Side-chain swaps in a minibinder against an Acinetobacter chinensis DUF4265 protein

The target is a DUF4265 domain-containing protein from Acinetobacter chinensis.

Target sequence: MIYHKVGVNYINLDNEDDYEWLVCVKNDQNSYKVKSLPFFINHFALDDIITVNINDISGVYICGERIQSSGSSIIRIIFYNLTTDFIDSVINYLDSLGCTCGSMAKHFYSINIPENVDYQSLEKYMNSFYISNLEYSEGCISDKHWSDMKKI

Starting binder sequence: GRQGMSREFRRNLREVLKRVFKREFGEEIYERFADARDNGESEEEILEELIEALREKGFSENSEAQLDFMIRVLVS

The predicted pose of the binder on its target:
């Protein structure tokens, strides 16, 4: 596997333009698949297929457009309740649903929610927590998961 | 209105990550980070400088990836 770092523009924690770098693999001619969890951007989820623009001089890969959604969605979690048992209970449950959970800094997680997970149920689960324990923020939400939220 | 991180969420995250940085790497490393940032050093320059400092303190190579992430978030 040949991995490429692809830059995605976003507004950083100081409210300035910045880039988040995702690990991608070549999919077909001129298309790439997202293989790392996005922590800040709202553009992509795992396994989305994107185009890439390559700077002729620097050789830097910058994201273009999404060609195909994987059907996955992304949320990010800040844990305020720092007990290992609490964090593990949440992450193990999400993992049991088939989510991919990752953290590069303790107490901050990015969660990829695969297409087959019912997002209405996931949303109810996440909203069941007091804000003193955790907060979550939505990134990319797939059309399928938007549809889940509209079911009665 | 559910797309992306709100300004309040980003502020809370920055404060949490600052505390995590200090807890994981220590106050001395954080102060060196803050000084380098305030002097306008690039993320790459800061990372190289702090990796050297971490190696002097006996931190593992696995800590370098965490440091890189934390620098990118807290510089930005």
């Amino acid at each position: 596997m040949i991995y490429h770092k692809v830059g995605v523009n976003y507004i950083n924690l100081d409210n300035e333009d910045d880039y988040e770098w995702l690990v991608c693999v070549k999919n077909d001619q001129n298309s790439y698949k997202v293989k790392s969890l996005p922590f800040f951007i709202n553009h992509f989820a795992l396994d989305d297929i994107i185009t890439v623009n390559i700077n002729d001089i620097s050789g830097v890969y910058i994201c273009g457009e999404r060609i195909q959604s994987s059907g996955s969605s992304i949320i990010r979690i800040i844990f305020y309740n720092l007990t290992t048992d609490f964090i593990d209970s949440v992450i193990n449950y999400l993992d049991s649903l088939g989510c991919t959970c990752g953290s590069m800094a303790k107490h901050f997680y990015s969660i990829n929610i695969p297409e087959n997970v019912d997002y209405q149920s996931l949303e109810k689960y996440m909203n069941s927590f007091y804000i003193s324990n955790l907060e979550y923020s939505e990134g990319c939400i797939s059309d399928k998961h938007w549809s889940d939220m509209k079911k009665i | 209105g559910r797309q992306g991180m709100s300004r309040e969420f980003r502020r809370n995250l920055r404060e949490v990550l600052k505390r995590v940085f200090k807890r994981e790497f220590g106050e001395e490393i954080y102060e060196r980070f803050a000084d380098a940032r305030d002097n306008g050093e690039s993320e790459e320059e800061i990372l190289e400088e702090l990796i050297e400092a971490l190696r002097e303190k006996g931190f593992s190579e696995n800590s370098e990836a965490q440091l890189d992430f934390m620098i990118r978030v807290l510089v930005s």

All structures and binding changes described here are computed predictions, and none has been checked by experiment.

Design 1. G1S and Q66E, when placed in the starting binder, shift predicted binding favorably. Binder position 1 makes no lasting contact as either residue. In helix 4, Q66 only grazes target M104, whereas E66 rests against target A105 and hydrogen-bonds to the backbone of K106. A carboxylate is a good acceptor for a backbone amide, which may explain the gain, although the swaps are not tested separately. Both are carried forward.

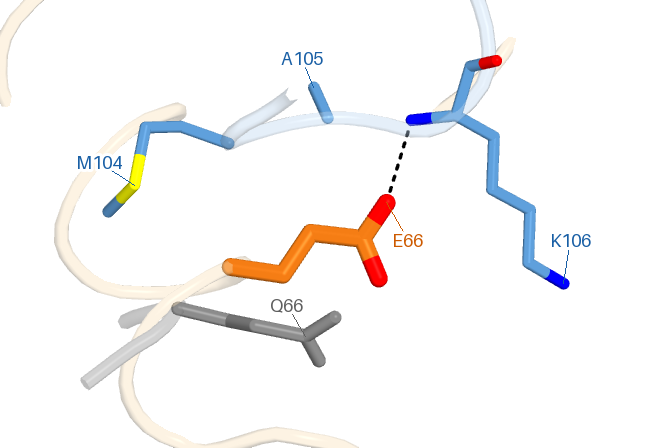
Q66E near target M104, A105 and K106, with the old side chain in gray, the new one in orange and target residues in blue. These views use one predicted model apiece and draw its polar contacts as dashes; the description keeps to bonds found in a majority of the models.

Design 2. R2K, N12R and E66H together likely make a far poorer binder than the best design so far. In the N-terminal loop, K2 loses the arginine's salt bridges to target E123 and E138 and lies near the like-charged target R66. Binder Q3 and G4 lose their hydrogen bonds to target S137 through G139. In helix 1, R12 trades hydrogen bonds to target Y80 and E135 for a salt bridge to E135, while H66 drops the bond to target K106.

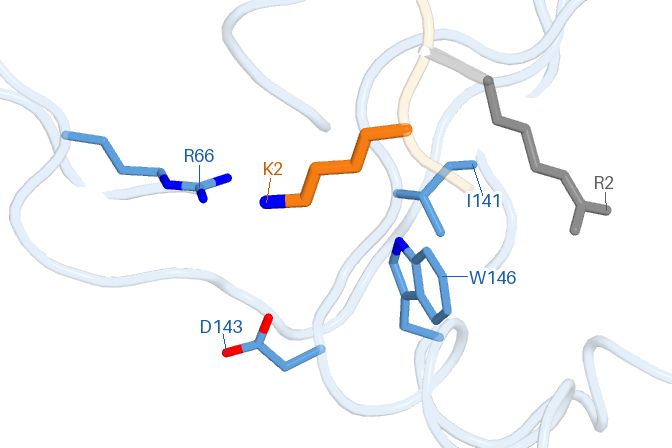
R2K with target R66, I141, D143 and W146, the old binder superposed on the new pose.

Design 3. The V20E/E66H variant is predicted to bind about as tightly as the best design so far. H66 gives up the bond to the target K106 backbone. In helix 1, where V20 simply lies against target H107, E20 hydrogen-bonds to that side chain and to the backbone of K106 and H107. One glutamate may thus stand in for the other at this target loop. Neither swap is kept.

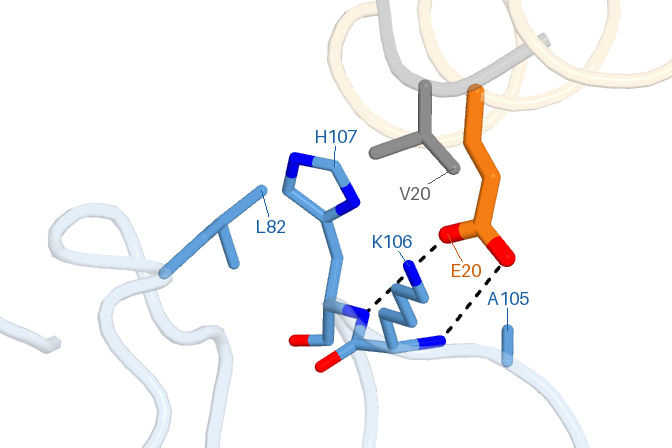
V20E beside target L82, A105, K106 and H107.

Design 4. For R2K, N12R and V20E, the computed verdict is that binding worsens. K2 lacks the salt bridges of R2, and binder G4 loses its bond to target S137. R12 again pairs with target E135 at the expense of Y80, suggesting that the short, neutral asparagine is better at bridging the two. E20 touches target H107 as valine does, this time without hydrogen bonds.

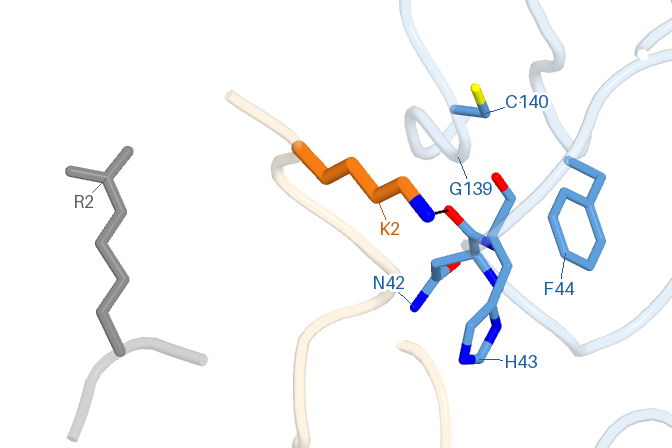
R2K with target N42, H43, F44, G139 and C140, the old binder superposed on the new pose.

Design 5. Predicted affinity for the Q3R/E66H/S76Q variant drops sharply. Before the swaps, Q3 bonds to the target G139 backbone and touches I141, E66 bonds to target K106, and the C-terminal S76 lies against target D14. The variant cannot be placed reliably on the target, so its contacts offer no explanation.

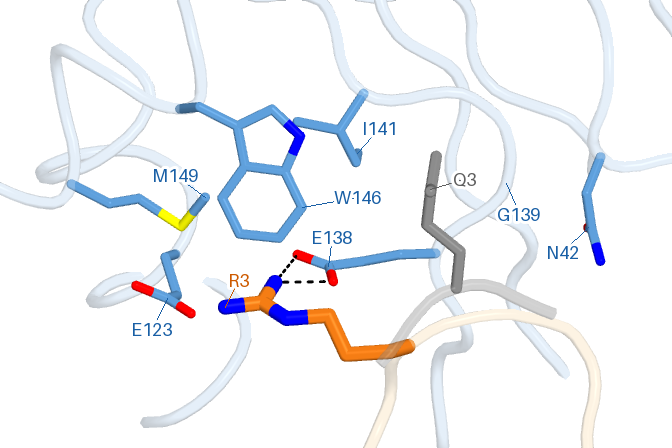
Q3R among target N42, E138, G139, I141 and W146.

Design 6. Against the target, the Q3R/E66H/V75M form is predicted to perform far worse than the best design so far. V75, in helix 4, only brushes target D14 beforehand, and the variant's binding mode is again uncertain. Sharing Q3R and E66H with design 5 casts suspicion on that pair, which replaces two hydrogen-bond partners of the target backbone, without singling out either.

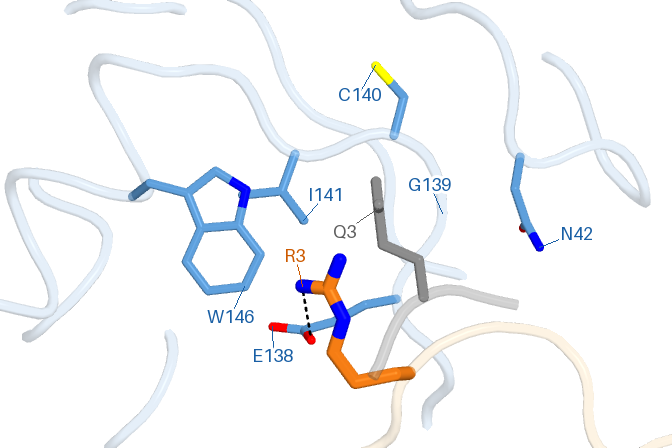
Q3R near target N42, E138, G139, C140, I141 and W146.

Design 7. Q3I, E66D and F69A, when placed in the best design so far, shift modelled binding unfavorably. I3 exchanges the bond to target G139 for packing against N42, I141 and W146. The shorter D66 forms a salt bridge with target K106 but misses its backbone. In helix 4, F69 fits against target F40, M104, A105 and F108, a hydrophobic patch that A69 scarcely reaches. Removing the ring plausibly costs more than the new contacts return.

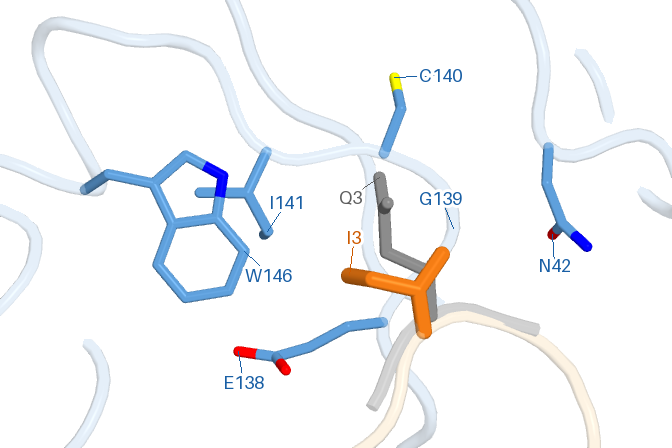
Q3I beside target N42, G139, I141 and W146.

Design 8. Q3R, R14Q and S76Q are expected to make a far better binder than the best design so far. Q76 moves the C-terminal contact from target D14 to target N12 and L13. In helix 1, binder R7 and R10 gain hydrogen bonds to the backbone of target L13 and I11, respectively. Meanwhile R3 loses the bond to target G139, and Q14 stays against target L13 without the arginine's salt bridge to D14. A closer fit along target residues 11 to 13 may outweigh these losses, though no single swap can be credited. All three are carried forward.

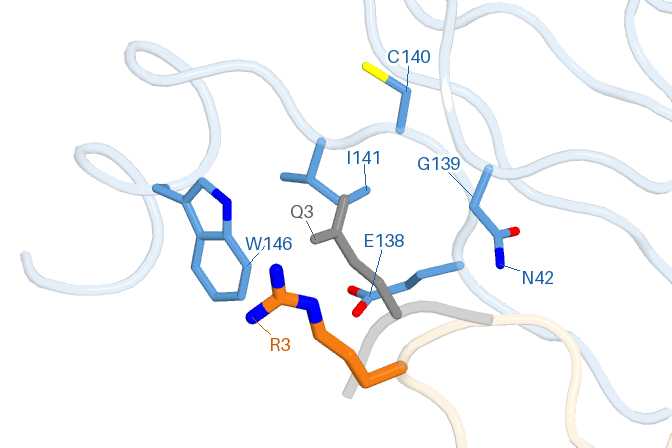
Q3R with target E138, G139, I141 and W146.

Design 9. The V20E/N62Q/E66H variant is predicted to bind far less tightly than the best design so far. Binder position 62 stays clear of the target. H66 loses the bond to the target K106 backbone, and here, unlike in design 3, E20 bonds only to the target H107 side chain and does not replace it. Binder N12 also parts from target Y80.

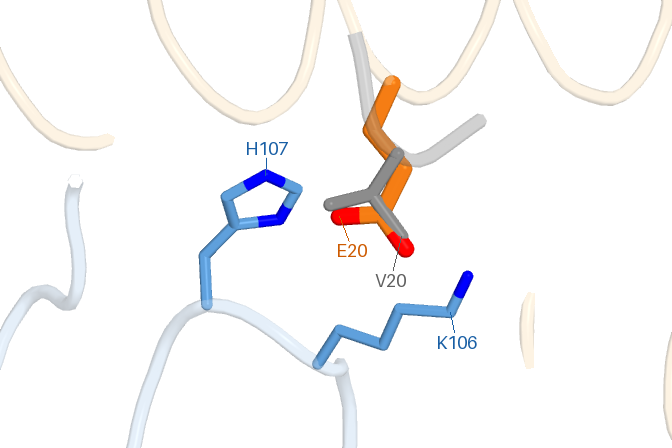
V20E next to target K106 and H107.

Design 10. For R2K and R11L, the computed verdict is that binding holds about steady. K2 loses a salt bridge to target E123 and a hydrogen bond to N127, but keeps the packing on target Y136 and the main-chain pairing with E138. In helix 1, L11 touches target L13 just as R11 does. Neither guanidinium group seems essential in this setting, and the swaps are not retained.

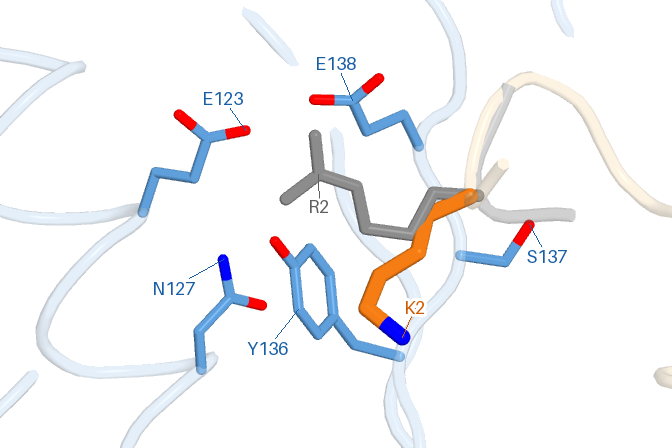
R2K near target E123, N127, Y136, S137 and E138.

Design 11. Predicted affinity for the R10N/V16I variant falls steeply. Both sites are in helix 1, where R10 bonds to the target I11 backbone and V16 sits against target I78 and Y80. Asparagine may be too short or isoleucine too bulky, but with no dependable model of this complex, both ideas remain conjecture.

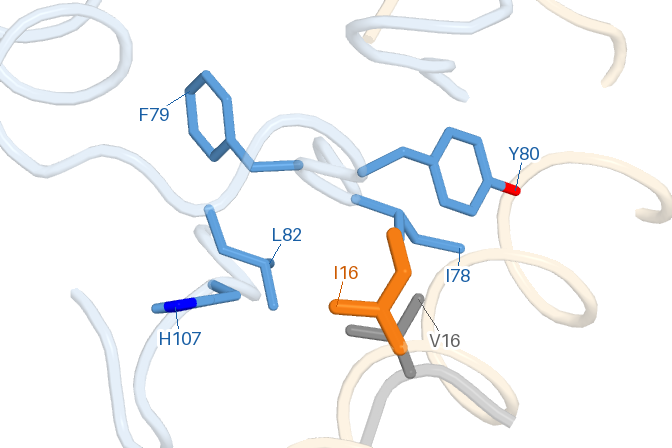
V16I with target I78, F79, Y80, L82 and H107, the variant superposed on the earlier design's pose.

Design 12. Against the target, the V16Y/M70I form is predicted to perform far worse than the best design so far. Y16 keeps target I78 and Y80, reaches H107 and bonds to the F79 backbone, while I70 in helix 4 loses the methionine's contact with target A105. Elsewhere, binder G4 loses its bonds to target S137 and E138, and binder N12 its bond to target Y80. The large ring may gain local contacts by displacing the binder from others.

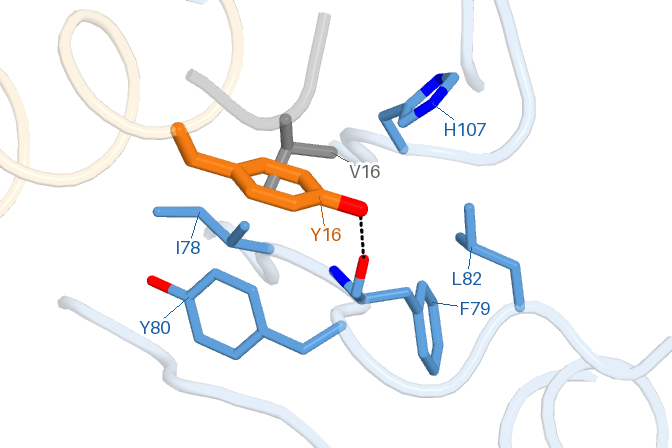
V16Y among target I78, F79, Y80, L82 and H107.

Design 13. R2K, M70I and R72H, when placed in the best design so far, shift predicted binding favorably. K2 keeps target Y136 and E138 as in design 10, and I70 now preserves the contact with target A105. In helix 4, H72 skims target Y10 and D18, where R72 has no stable partner, and binder V20 gains contact with target K106. These small changes do not clearly explain the gain. All three swaps are carried forward.

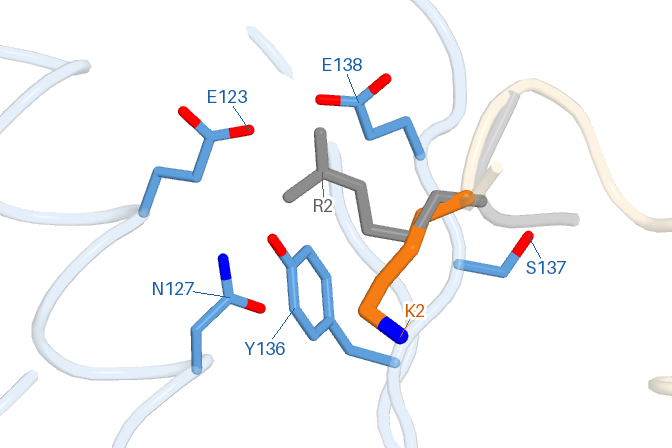
R2K beside target E123, N127, Y136, S137 and E138.

Design 14. Q14K and E66H are expected to make a far poorer binder than the best design so far. E66 by now touches target A105 and holds K106 through both a backbone hydrogen bond and a salt bridge, all of which H66 forfeits. K14 lies against target L13 as glutamine does, but binder R7 loses its hold on that residue. Either site could contribute to the decline.

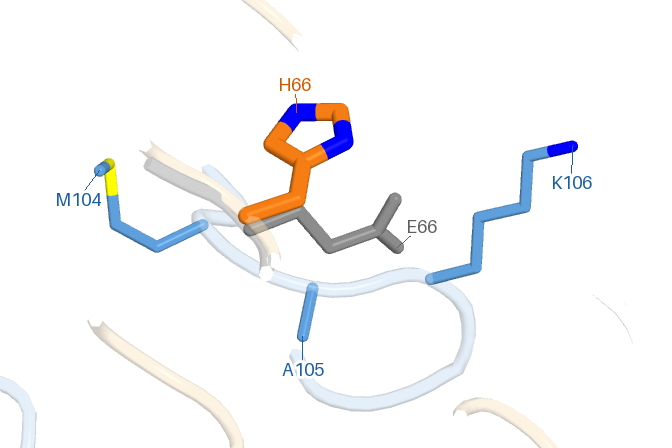
E66H near target M104, A105 and K106.

Design 15. The F9W/Q14K/V20E variant is predicted to bind far less tightly than the best design so far. In helix 1, F9 lies across target strand residues R76, I78, F108 and E135 to S137, and W9 keeps all but F108. E20 bonds to target H107 but leaves K106. K14 restores a salt bridge to target D14, yet binder R7 again lets go of target L13. As in design 8, that salt bridge appears to be a poor guide to the outcome.

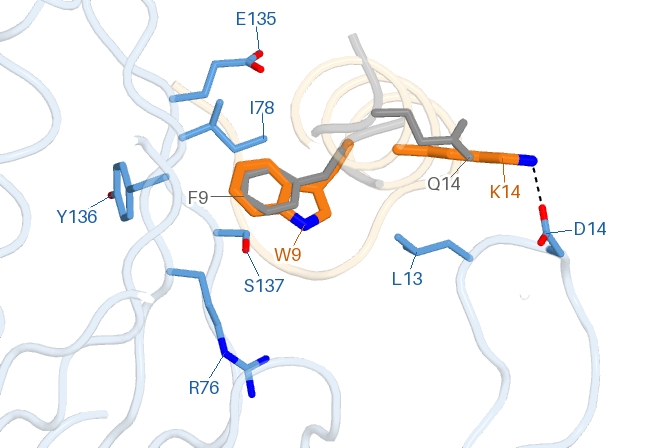
F9W and Q14K with target L13, D14, R76, I78, E135, Y136 and S137.

Design 16. For E27Q and E66H, the computed verdict is that binding worsens. Position 27, in binder helix 2, makes no lasting target contact before or after. H66 only grazes target M104 and K106, without the glutamate's hydrogen bond or salt bridge. Since the companion swap lies outside the interface, this is the clearest hint that histidine is a poor substitute for E66.

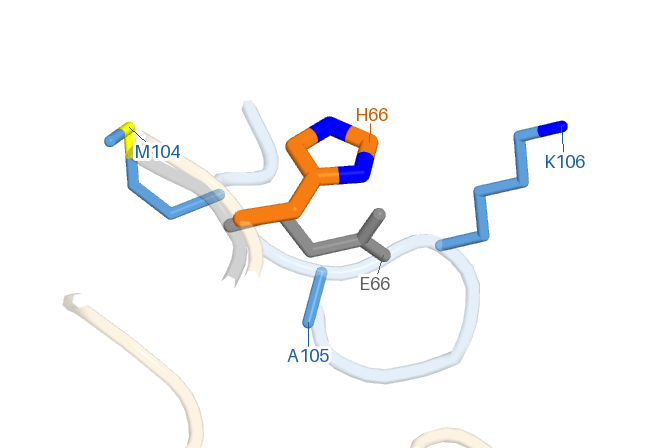
E66H beside target M104, A105 and K106.

Design 17. Predicted affinity for the G4I/R10K/E66R variant goes down sharply. No reliable structure emerges, so only the old contacts suggest reasons. Isoleucine could hinder the backbone pairing of G4 with target S137 and E138, lysine may not reproduce the bond from R10 to target I11, and arginine at binder position 66 would bring a like charge toward target K106.

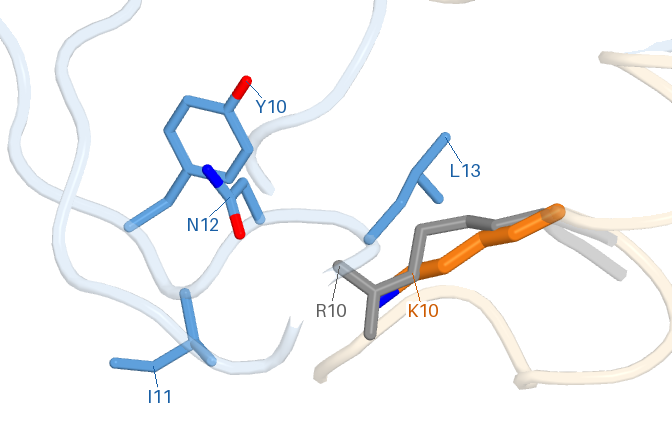
R10K near target Y10, I11, N12 and L13.

Design 18. Against the target, the E66H/F69G/V75M form is predicted to perform worse than the best design so far. H66 touches target K106 without bonding to it, and M75 loses the valine's faint contact with target D14. G69 abandons target F39, F40 and F108. Binder H72 and V73 gain contact with target M104 but apparently cannot make up for the ring, and binder N12 loses its bond to target Y80.

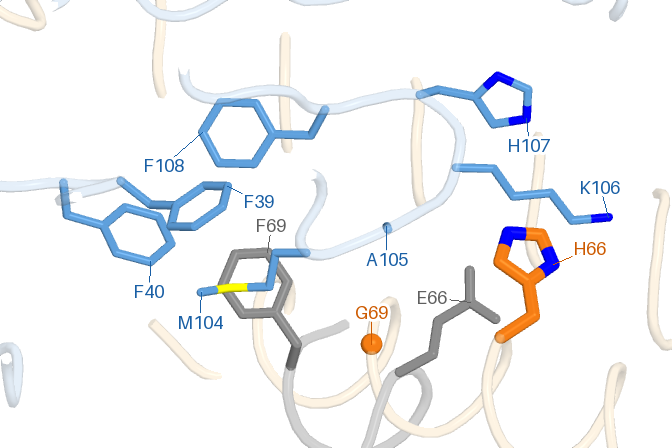
F69G and E66H with target F39, F40, M104, A105, K106 and F108.

Design 19. F9W, V20E and R23E, when placed in the best design so far, shift modelled binding very unfavorably. W9 trades target F108 for I77, E20 bonds to target K106 and H107 as in design 3, and E23 in helix 1 loses the arginine's light contact with target L82 and H107. The binder moves on the target, breaking the bonds from G4 to target S137 and from R7 to target L13. The larger indole may force this movement, although it is never tested alone.

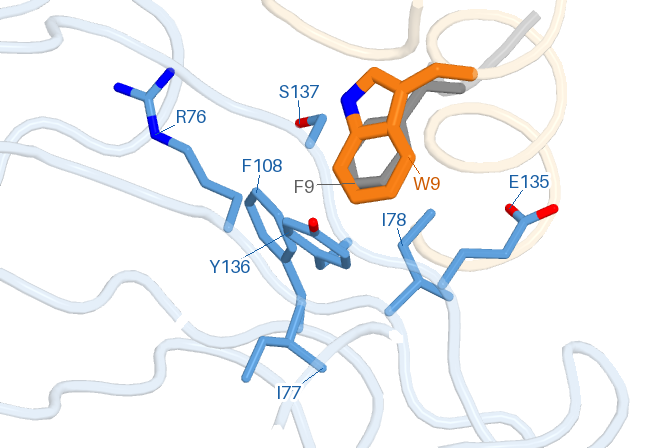
F9W among target R76, I77, I78, F108, E135, Y136 and S137.

The best design overall is design 13, which carries G1S, R2K, Q3R, R14Q, Q66E, M70I, R72H and S76Q. Its interface is modelled with confidence, and it is predicted to bind far better than the starting binder.

Final binder sequence: SKRGMSREFRRNLQEVLKRVFKREFGEEIYERFADARDNGESEEEILEELIEALREKGFSENSEAELDFIIHVLVQ

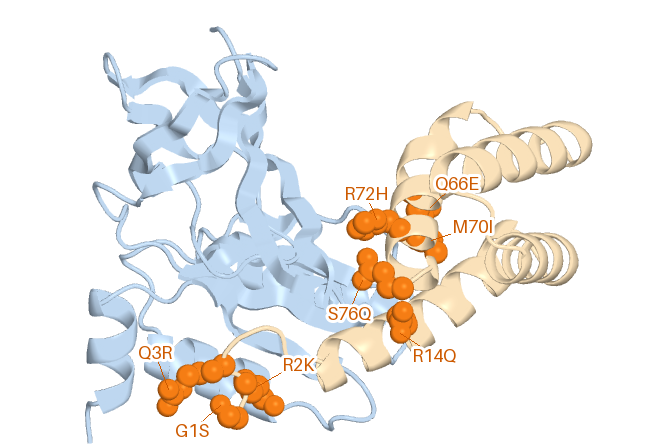
The whole final complex, with the target in pale blue, the binder in pale orange and side chains that differ from the start as orange spheres.

The predictions favor a binder with two phenylalanines at the heart of its interface: F9 across the target strands bearing I78 and Y136, and F69 in the patch formed by target F39, F40, M104, A105 and F108. Aliphatic binder side chains surround them, including M5, L13, V16, V20 and V73, with methionine or isoleucine at position 70.

Among polar contacts, the predictions favor those made to the target backbone. Binder residue 2, whether lysine or arginine, and G4 pair with the main chain of target E138. Binder R7 and R10 reach the backbone of target L13 and I11, with glutamines at binder positions 14 and 76 packed alongside. Glutamate at binder position 66 suits both the backbone and the charge of target K106. Binder N12 adds a side-chain bridge between target Y80 and E135.

The predictions generally disfavor designs that shrink F69, enlarge F9 or V16, or replace G4, R10, N12 or E66, and no design with E20 or K14 improves, although each of these swaps is seen only in combination. New salt bridges and extra packing appear to be worth little when the existing hydrogen bonds are lost in exchange.